The starting design was a 63-residue minibinder made of β-strands and connecting loops, and it had no well-defined position on its target, DNA endonuclease V from Kyanoviridae. None of these binders was made or assayed, so every structure and binding effect here is a prediction.

Target sequence: MITQLVNPNTPLYSELKSQILGPDFPWHWHEKAYNDDEVTEGRCNFSFLSHVILERPGHTYLTPKINSEYFEAAHDLFVQICEVNNIKPQVLYRINANFTAQFDALTICEYGPDHTDHDFPHKNMLVYLTPTRSGLTKVGDDNYSGMEDGIIMFEGIHAHMCPMSSRRIVLVYTFL

Starting design: MKRYKNVIISDPVKEEPLPNGLTLLIAEVERDGKLYEITVIIDDDTGYAVYLEIKEVPLRRRR

Here is the predicted structure of the unmutated complex.
């Protein structure tokens, strides 16, 4: 089930959006979005760009690691969105900006694989920074066609479609 | 909602000082009929979490 949330449309949001969409935002290229063993038949493993803002705990760091000058703004935005939508997260542990487009013009990609980001139950909040008419997010039978400035929240197994004609730039929060 | 340098945590069920300037925070979340315990240890001097663990625990566990 996909829940649509209210975007508070604060000056903080507008400024962060402008920076992420701006020419100086530090994107990093990834050849494949998924490990090969995650890609099931009929699904795509597309390239994408990312910027890690808050890195989830792992072997090198036992706690979330601040990895970006944009952390404070992204962190404050999460609080603003939660307050206006009456959401009380138990722990926020990952923030990422993701940028997908048709980088391989030879293939019209459908969905990437069905997946969850972690082995424990968690919520995902996606803030769509660009209009993305064909870059769907699928959760069970629900679909969301990315509306500029749209915010969604969902849990569980999901998949993303690479957009066919524009760019999909999304700020992703993962929390409990 | 409590904001630390690298984590946000809400409504801990336990907040306890530890030796060496550390603070233990325990929060709980119930999802899909299972209980998960979130353990955070804060360095009081820096405001950073130096430990974070999320694990499933028995539903009858005393908080």
């Amino acid at each position: 089930m996909i829940t649509q949330l209210v975007n508070p449309n604060t000056p903080l949001y507008s400024e962060l959006k402008s920076q992420i969409l701006g020419p100086d935002f530090p994107w990093h290229w990834h050849e494949k979005a998924y490990n090969d063993d995650e890609v099931t038949e009929g699904r795509c493993n597309f390239s994408f760009l990312s910027h890690v803002i808050l890195e989830r705990p792992g072997h090198t760091y036992l706690t979330p690691k601040i990895n970006s000058e944009y952390f404070e703004a992204a962190h404050d935005l999460f609080v603003q969105i939660c307050e206006v939508n009456n959401i009380k997260p138990q722990v926020l542990y990952r923030i990422n900006a993701n940028f997908t487009a048709q980088f391989d013009a030879l293939t019209i990609c459908e969905y990437g694989p069905d997946h969850t980001d972690h082995d424990f139950p968690h919520k995902n909040m996606l803030v769509y920074l660009t209009p993305t008419r064909s870059g769907l997010t699928k959760v069970g039978d629900d679909n969301y066609s990315g509306m500029e400035d749209g915010i969604i929240m969902f849990e569980g197994i999901h998949a993303h479609m690479c957009p066919m004609s524009s760019r999909r730039i999304v700020l992703v929060y993962t929390f409990l | 909602m409590k904001r630390y340098k690298n984590v946000i945590i809400s409504d801990p069920v336990k907040e306890e000082p530890l030796p060496n300037g550390l603070t233990l925070l325990i929060a709980e979340v119930e999802r899909d009929g299972k209980l998960y315990e979130i353990t955070v240890i804060i360095d009081d001097d820096t405001g950073y979490a130096v430990y974070l663990e999320i694990k499933e625990v028995p539903l009858r566990r005393r908080r």

Each variant was built on, and compared with, the best design up to that point, called the parent sequence. Mutations always refer to the binder.

## Y4N and A49H

Y4N in the first strand, together with A49H in a loop, was expected to hurt binding. Neither parent nor variant docked reliably, so no contacts could explain the result.

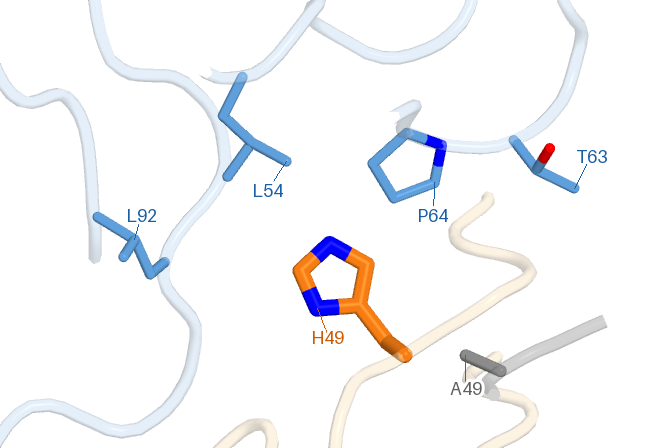
A49H near target Leu54, Thr63, Pro64 and Leu92, with the old side chain gray, the new one orange and target residues blue. These views use one predicted model apiece and draw its polar contacts as dashes; the discussion ignores those that don't recur across predictions.

## S10Y and A27Q

Enlarging two strand residues with S10Y and A27Q was expected to hurt. The binder's placement remained uncertain, leaving the cause unknown.

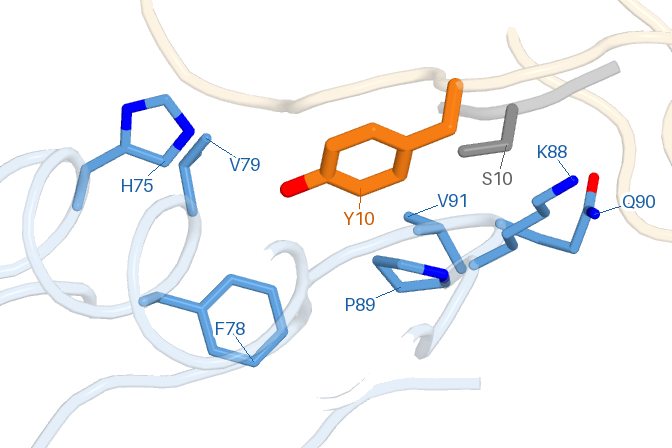
S10Y with target Lys88, Pro89, Gln90 and Val91.

## L52A

On its own, L52A in the sixth strand was expected to hurt. It removed most of a hydrophobic side chain, but there was still no dependable interface to interpret.

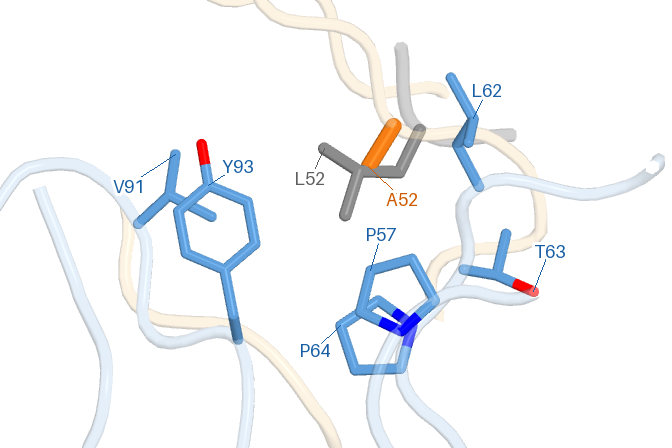
L52A with target Pro64, Val91 and Tyr93.

## M1F

M1F was expected to make little difference. With either hydrophobic residue at its N-terminus, the binder found no settled position.

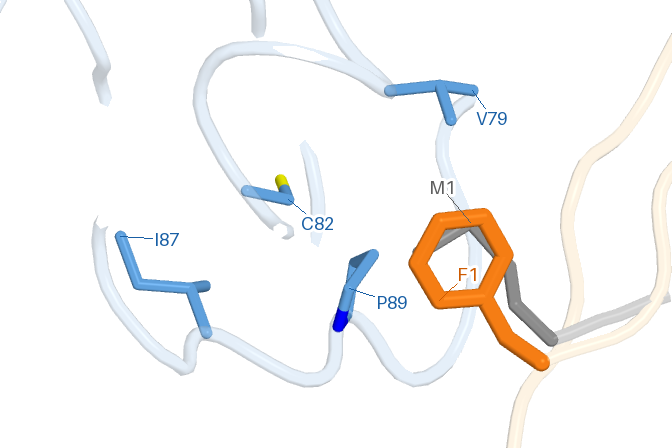
M1F with target Val79, Cys82, Ile87 and Pro89.

## V7T and L52I

V7T and L52I, in the second and sixth strands, were expected to help greatly, and the variant became the parent sequence. A defined complex appeared for the first time. Thr7 hydrogen-bonded through its backbone to target His75 and through its side chain to the backbone of target Leu92. Ile52 packed against target Pro64 and Val91 and made a backbone hydrogen bond with Leu62.

Threonine keeps valine's strand-friendly branched shape while adding a hydroxyl, and isoleucine suits strands better than leucine does. Either or both could have contributed.

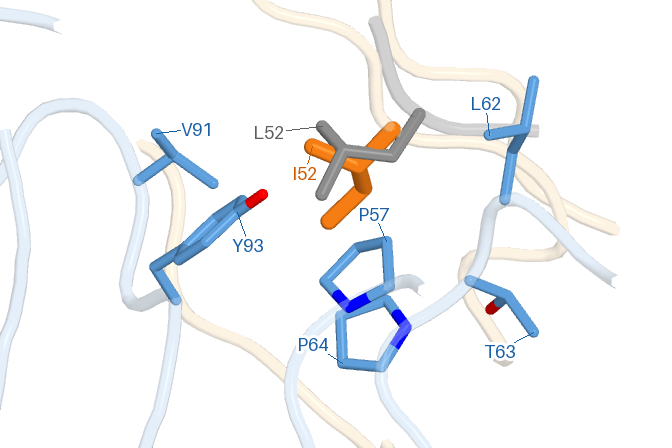
L52I with target Leu62, Pro64, Val91 and Tyr93.

## T7I

T7I was expected to hurt badly. Ile7 touched target Val91 but lost the hydrogen bonds to His75 and Leu92. Elsewhere, binder Ile9 gained Val91, Ile52 shifted from Pro64 to Pro57, Met1 left Cys82, and Glu28 lost its bond to Gln90. With the earlier valine also lacking a hydroxyl, this suggested that threonine's polar group helped position the strand.

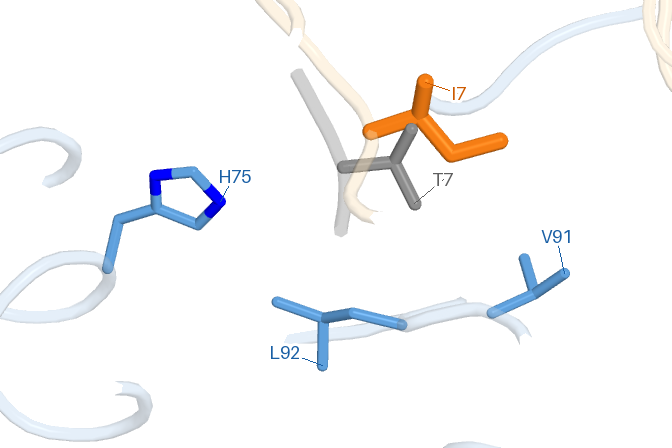
T7I with target His75, Val91 and Leu92.

## K5P and Y48L

The loop mutations K5P and Y48L were expected to hurt. Binder residue 5 only grazed target Ile66, Phe71 and His75, before and after. Tyr48 had rested on target Ile66, whereas the shorter leucine made no lasting contact. The lost ring may have mattered, as may proline's restriction of the backbone.

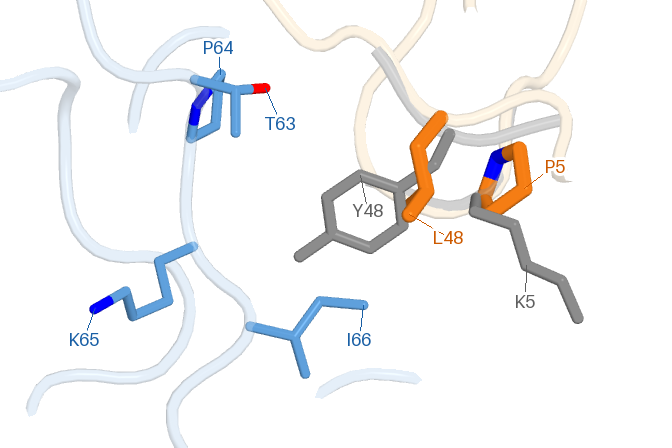
K5P and Y48L with target Thr63, Pro64, Lys65 and Ile66.

## N6I and Y48M

A heavy penalty was expected from N6I with Y48M, and the complex lost its defined arrangement. In the parent sequence, Asn6 hydrogen-bonded to target Thr63 and the Pro64 backbone, and both Asn6 and Tyr48 packed against target Ile66. Isoleucine cannot replace an amide's hydrogen bonds, a plausible cause, though the tyrosine ring disappeared too.

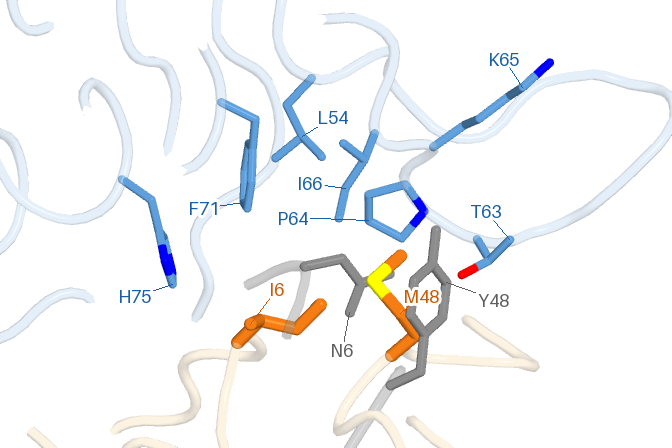
N6I and Y48M, laid onto the parent's pose, with target Thr63, Pro64 and Ile66.

## V29S and I38W

V29S and I38W, on neighboring strands, were expected to hurt. Ser29 kept valine's contact with target Leu176. Trp38 kept isoleucine's contacts with target Val91 and Leu176 and added Tyr93 and Phe120. However, binder Ile52 lost Val91 and Ile54 lost Leu176, so the bulky ring may have displaced its neighbors. Serine also offered less hydrophobic surface.

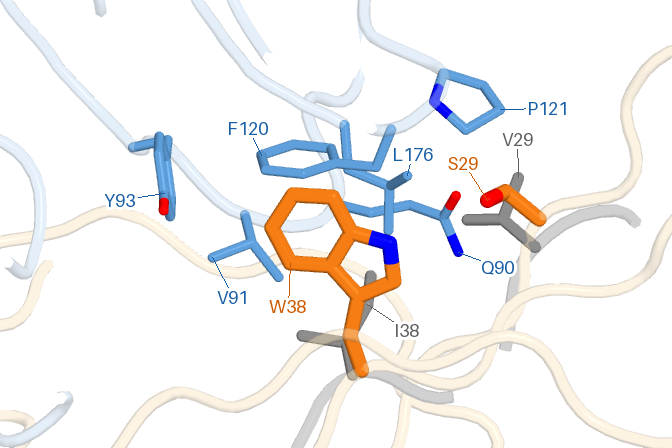
I38W and V29S with target Val91, Tyr93, Phe120 and Leu176.

## N6L and Y36N

N6L combined with Y36N was expected to hurt severely, leaving no reliable docking. Leucine removed the amide that bonded to target Thr63 and Pro64. Asparagine removed a fifth-strand ring that had lain against target Phe120 and Pro121. Either loss could have unseated the binder.

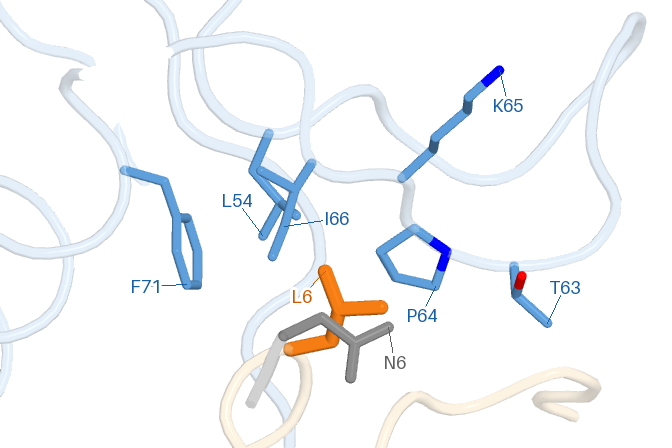
N6L with target Thr63, Pro64 and Ile66.

## S10D and R31V

The strand mutations S10D and R31V were expected to hurt. Asp10 still touched target Lys88 and bonded to Pro89 and Gln90, but lacked serine's side-chain bond to the Pro89 backbone. Val31 kept target Pro121 and added His122, at the price of arginine's salt bridge to Glu155. Binder Asp11 also lost its salt bridge to Lys88, Thr7 its bond to His75, and Asn6 its contact with Ile66. The new packing apparently could not offset these losses.

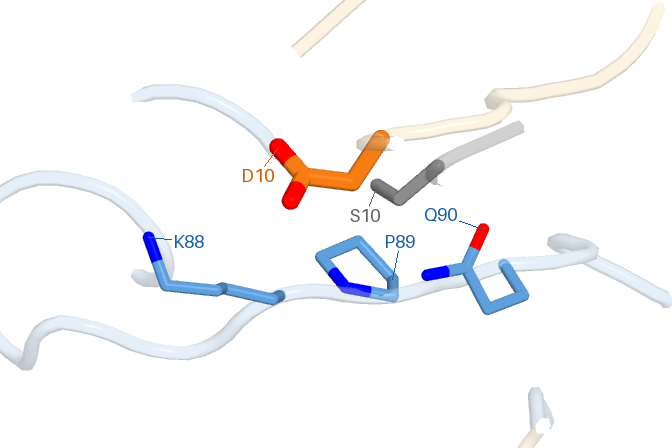
S10D with target Lys88, Pro89 and Gln90.

## S10I and A49Y

S10I with A49Y was expected to hurt a great deal, and the binder no longer docked convincingly. Ser10 had bonded to the backbone of target Pro89 and Gln90, and the Ala49 backbone to target Thr63. Larger side chains may have obstructed these close approaches, and isoleucine also lacked serine's hydroxyl.

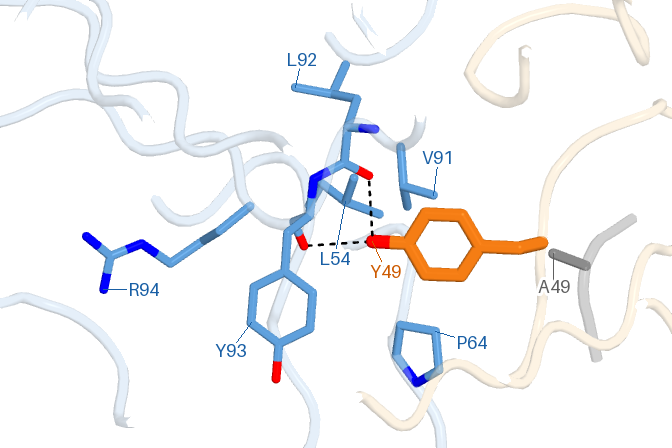
A49Y with target Leu54, Pro64, Leu92 and Tyr93.

## V29Y and A49L

V29Y and A49L were expected to hurt. Tyr29 retained target Leu176, reached Pro121 and hydrogen-bonded to Glu155. Leu49 packed against target Thr63 in place of alanine's backbone bond. Meanwhile, binder Ile52 moved from Pro64 to Pro57 and Ile54 lost Tyr93, suggesting that the added bulk disturbed the existing fit.

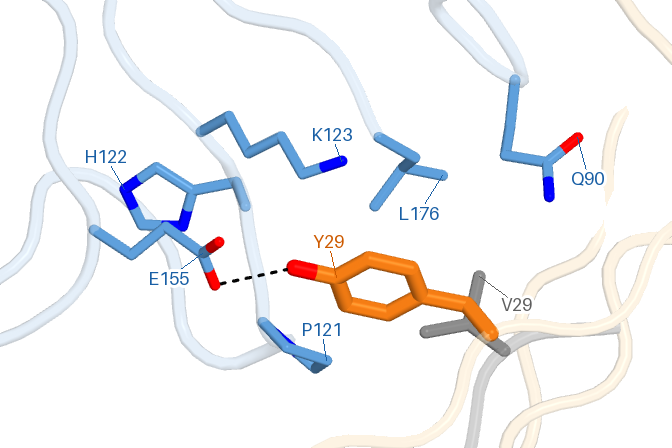
V29Y with target Pro121, Glu155 and Leu176.

## A27S

A27S in the fourth strand was expected to help, and it was carried into the parent sequence. Both alanine and serine merely brushed target Gln90, and binder Ser10 lost its backbone pairing with that residue. A small hydroxyl is compatible with a nearby glutamine, but the contacts did not explain the gain.

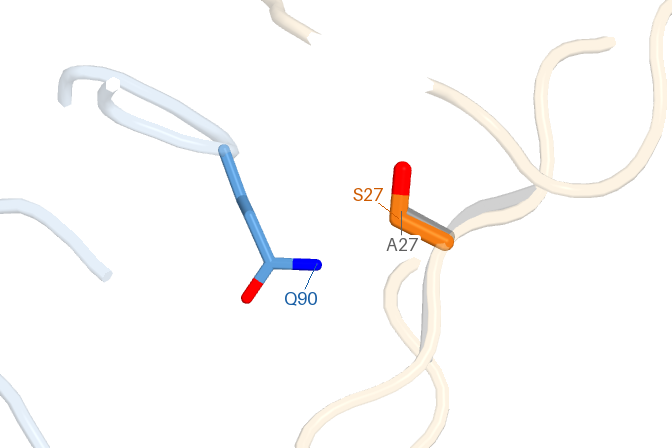
A27S with target Gln90.

## N6Y and Y36W

Together, N6Y and Y36W were expected to hurt sharply, and the binder's placement became uncertain again. Tyr6 replaced the compact amide bonded to target Thr63 and Pro64, while Trp36 enlarged the ring that had rested on target Pro121. All three replacements of Asn6 had now undone the docking, which implicated that residue, although each came with a second mutation.

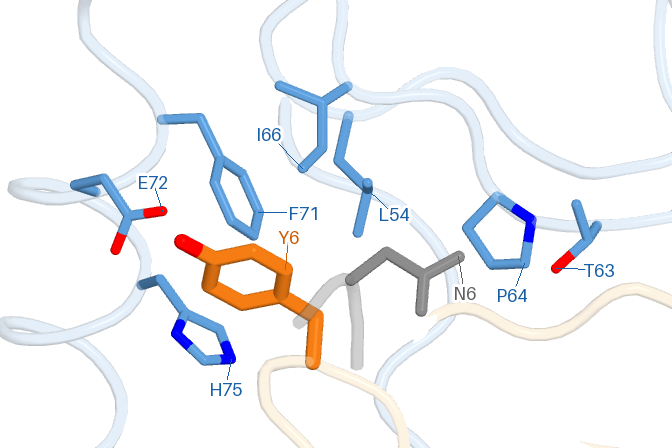
N6Y, laid onto the parent's pose, with target Thr63, Pro64, Ile66 and Phe71.

## V13I and V40M

The strand mutations V13I and V40M were expected to hurt considerably. Binder residue 13 stayed clear of the target in both forms. Met40 reached target Val91, where valine had made no persistent contact. However, binder Met1 lost Glu83, Asn6 lost Ile66, and Thr7 lost its bond to His75, suggesting that the N-terminal segment had shifted.

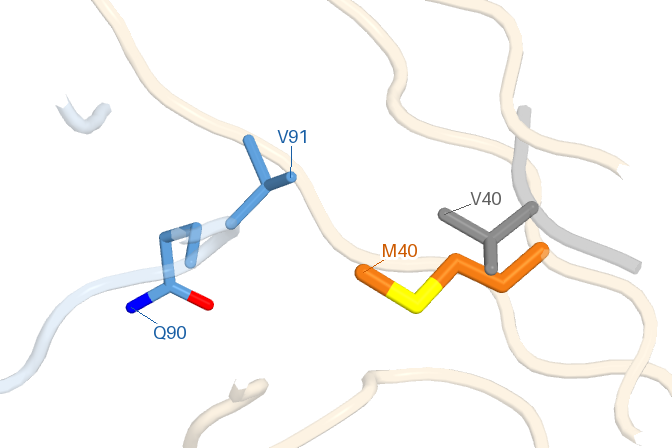
V40M with target Gln90 and Val91.

## V40M

V40M alone was expected to hurt, though less than the pair. Met40 again reached target Val91, and new hydrogen bonds joined binder Ile8 to Val91 and both Ser10 and Ser27 to Gln90. Against that, Met1, Asn6 and Ile8 lost their packing on target Glu83, Ile66 and Val79, respectively. The longer side chain seemed to rearrange the interface unfavorably, and V13I had probably added a cost of its own.

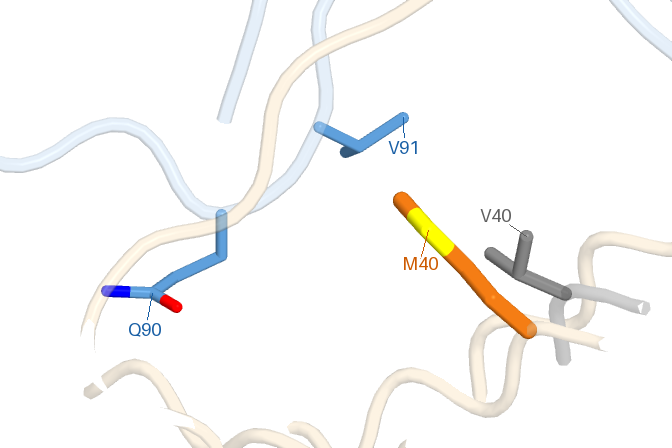
V40M alone, with target Gln90 and Val91.

## P19E and R31K

P19E and R31K were expected to help, and both were kept. Binder residue 19, in the third strand, had no regular target contact before or after. Lys31, like arginine, packed against target Pro121 and formed a salt bridge with Glu155, preserving the charge that valine had removed. These unchanged contacts did not reveal which mutation helped, or why.

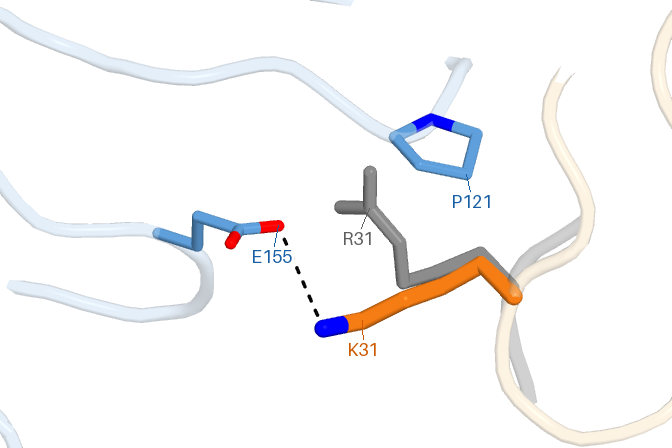
R31K with target Pro121 and Glu155.

## The final design and what the target favors

The best design carried V7T, P19E, A27S, R31K and L52I. It had a confidently modelled interface and was expected to bind far better than the starting design.

Final design: MKRYKNTIISDPVKEEPLENGLTLLISEVEKDGKLYEITVIIDDDTGYAVYIEIKEVPLRRRR

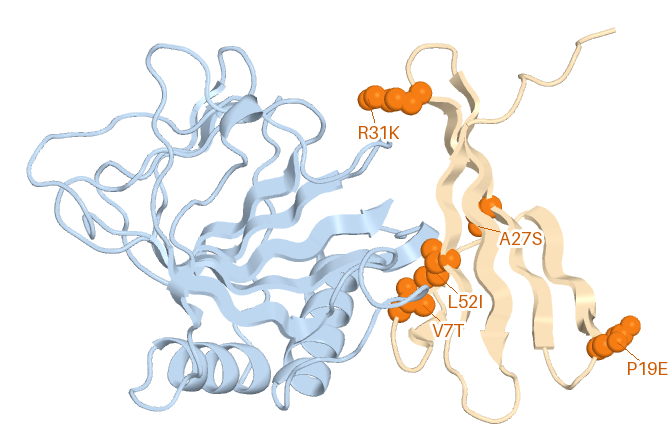
The whole final complex, with the target pale blue, the binder pale orange and side chains that differ from the start as orange spheres.

The predictions favored a binder strand hydrogen-bonded to the target's backbone at Pro89 and Leu92. The clearest evidence was for a branched, hydroxyl-bearing threonine at binder position 7. Paired mutations also pointed to an amide at position 6, facing target Thr63 and Pro64, and a small hydroxyl at position 10.

Medium-sized hydrophobic side chains supplied much of the modelled packing. Binder Met1 and Ile8 covered the target helix around Val79, while Val29, Ile38, Ile52 and Ile54 shared the surface formed by target Val91, Tyr93 and Leu176. Binder Tyr36 and Tyr48 rested on target Pro121 and Ile66. Salt bridges linked binder Arg3, Asp11 and Lys31 to target Asp76, Lys88 and Glu155, respectively.

The predictions favored keeping those charges, a serine at position 27 and small residues at 40 and 49. They disfavored hydrophobic replacements at 6, 7 and 10, and variants with extra bulk at 29, 38 or 40, where new contacts repeatedly came at the expense of existing ones.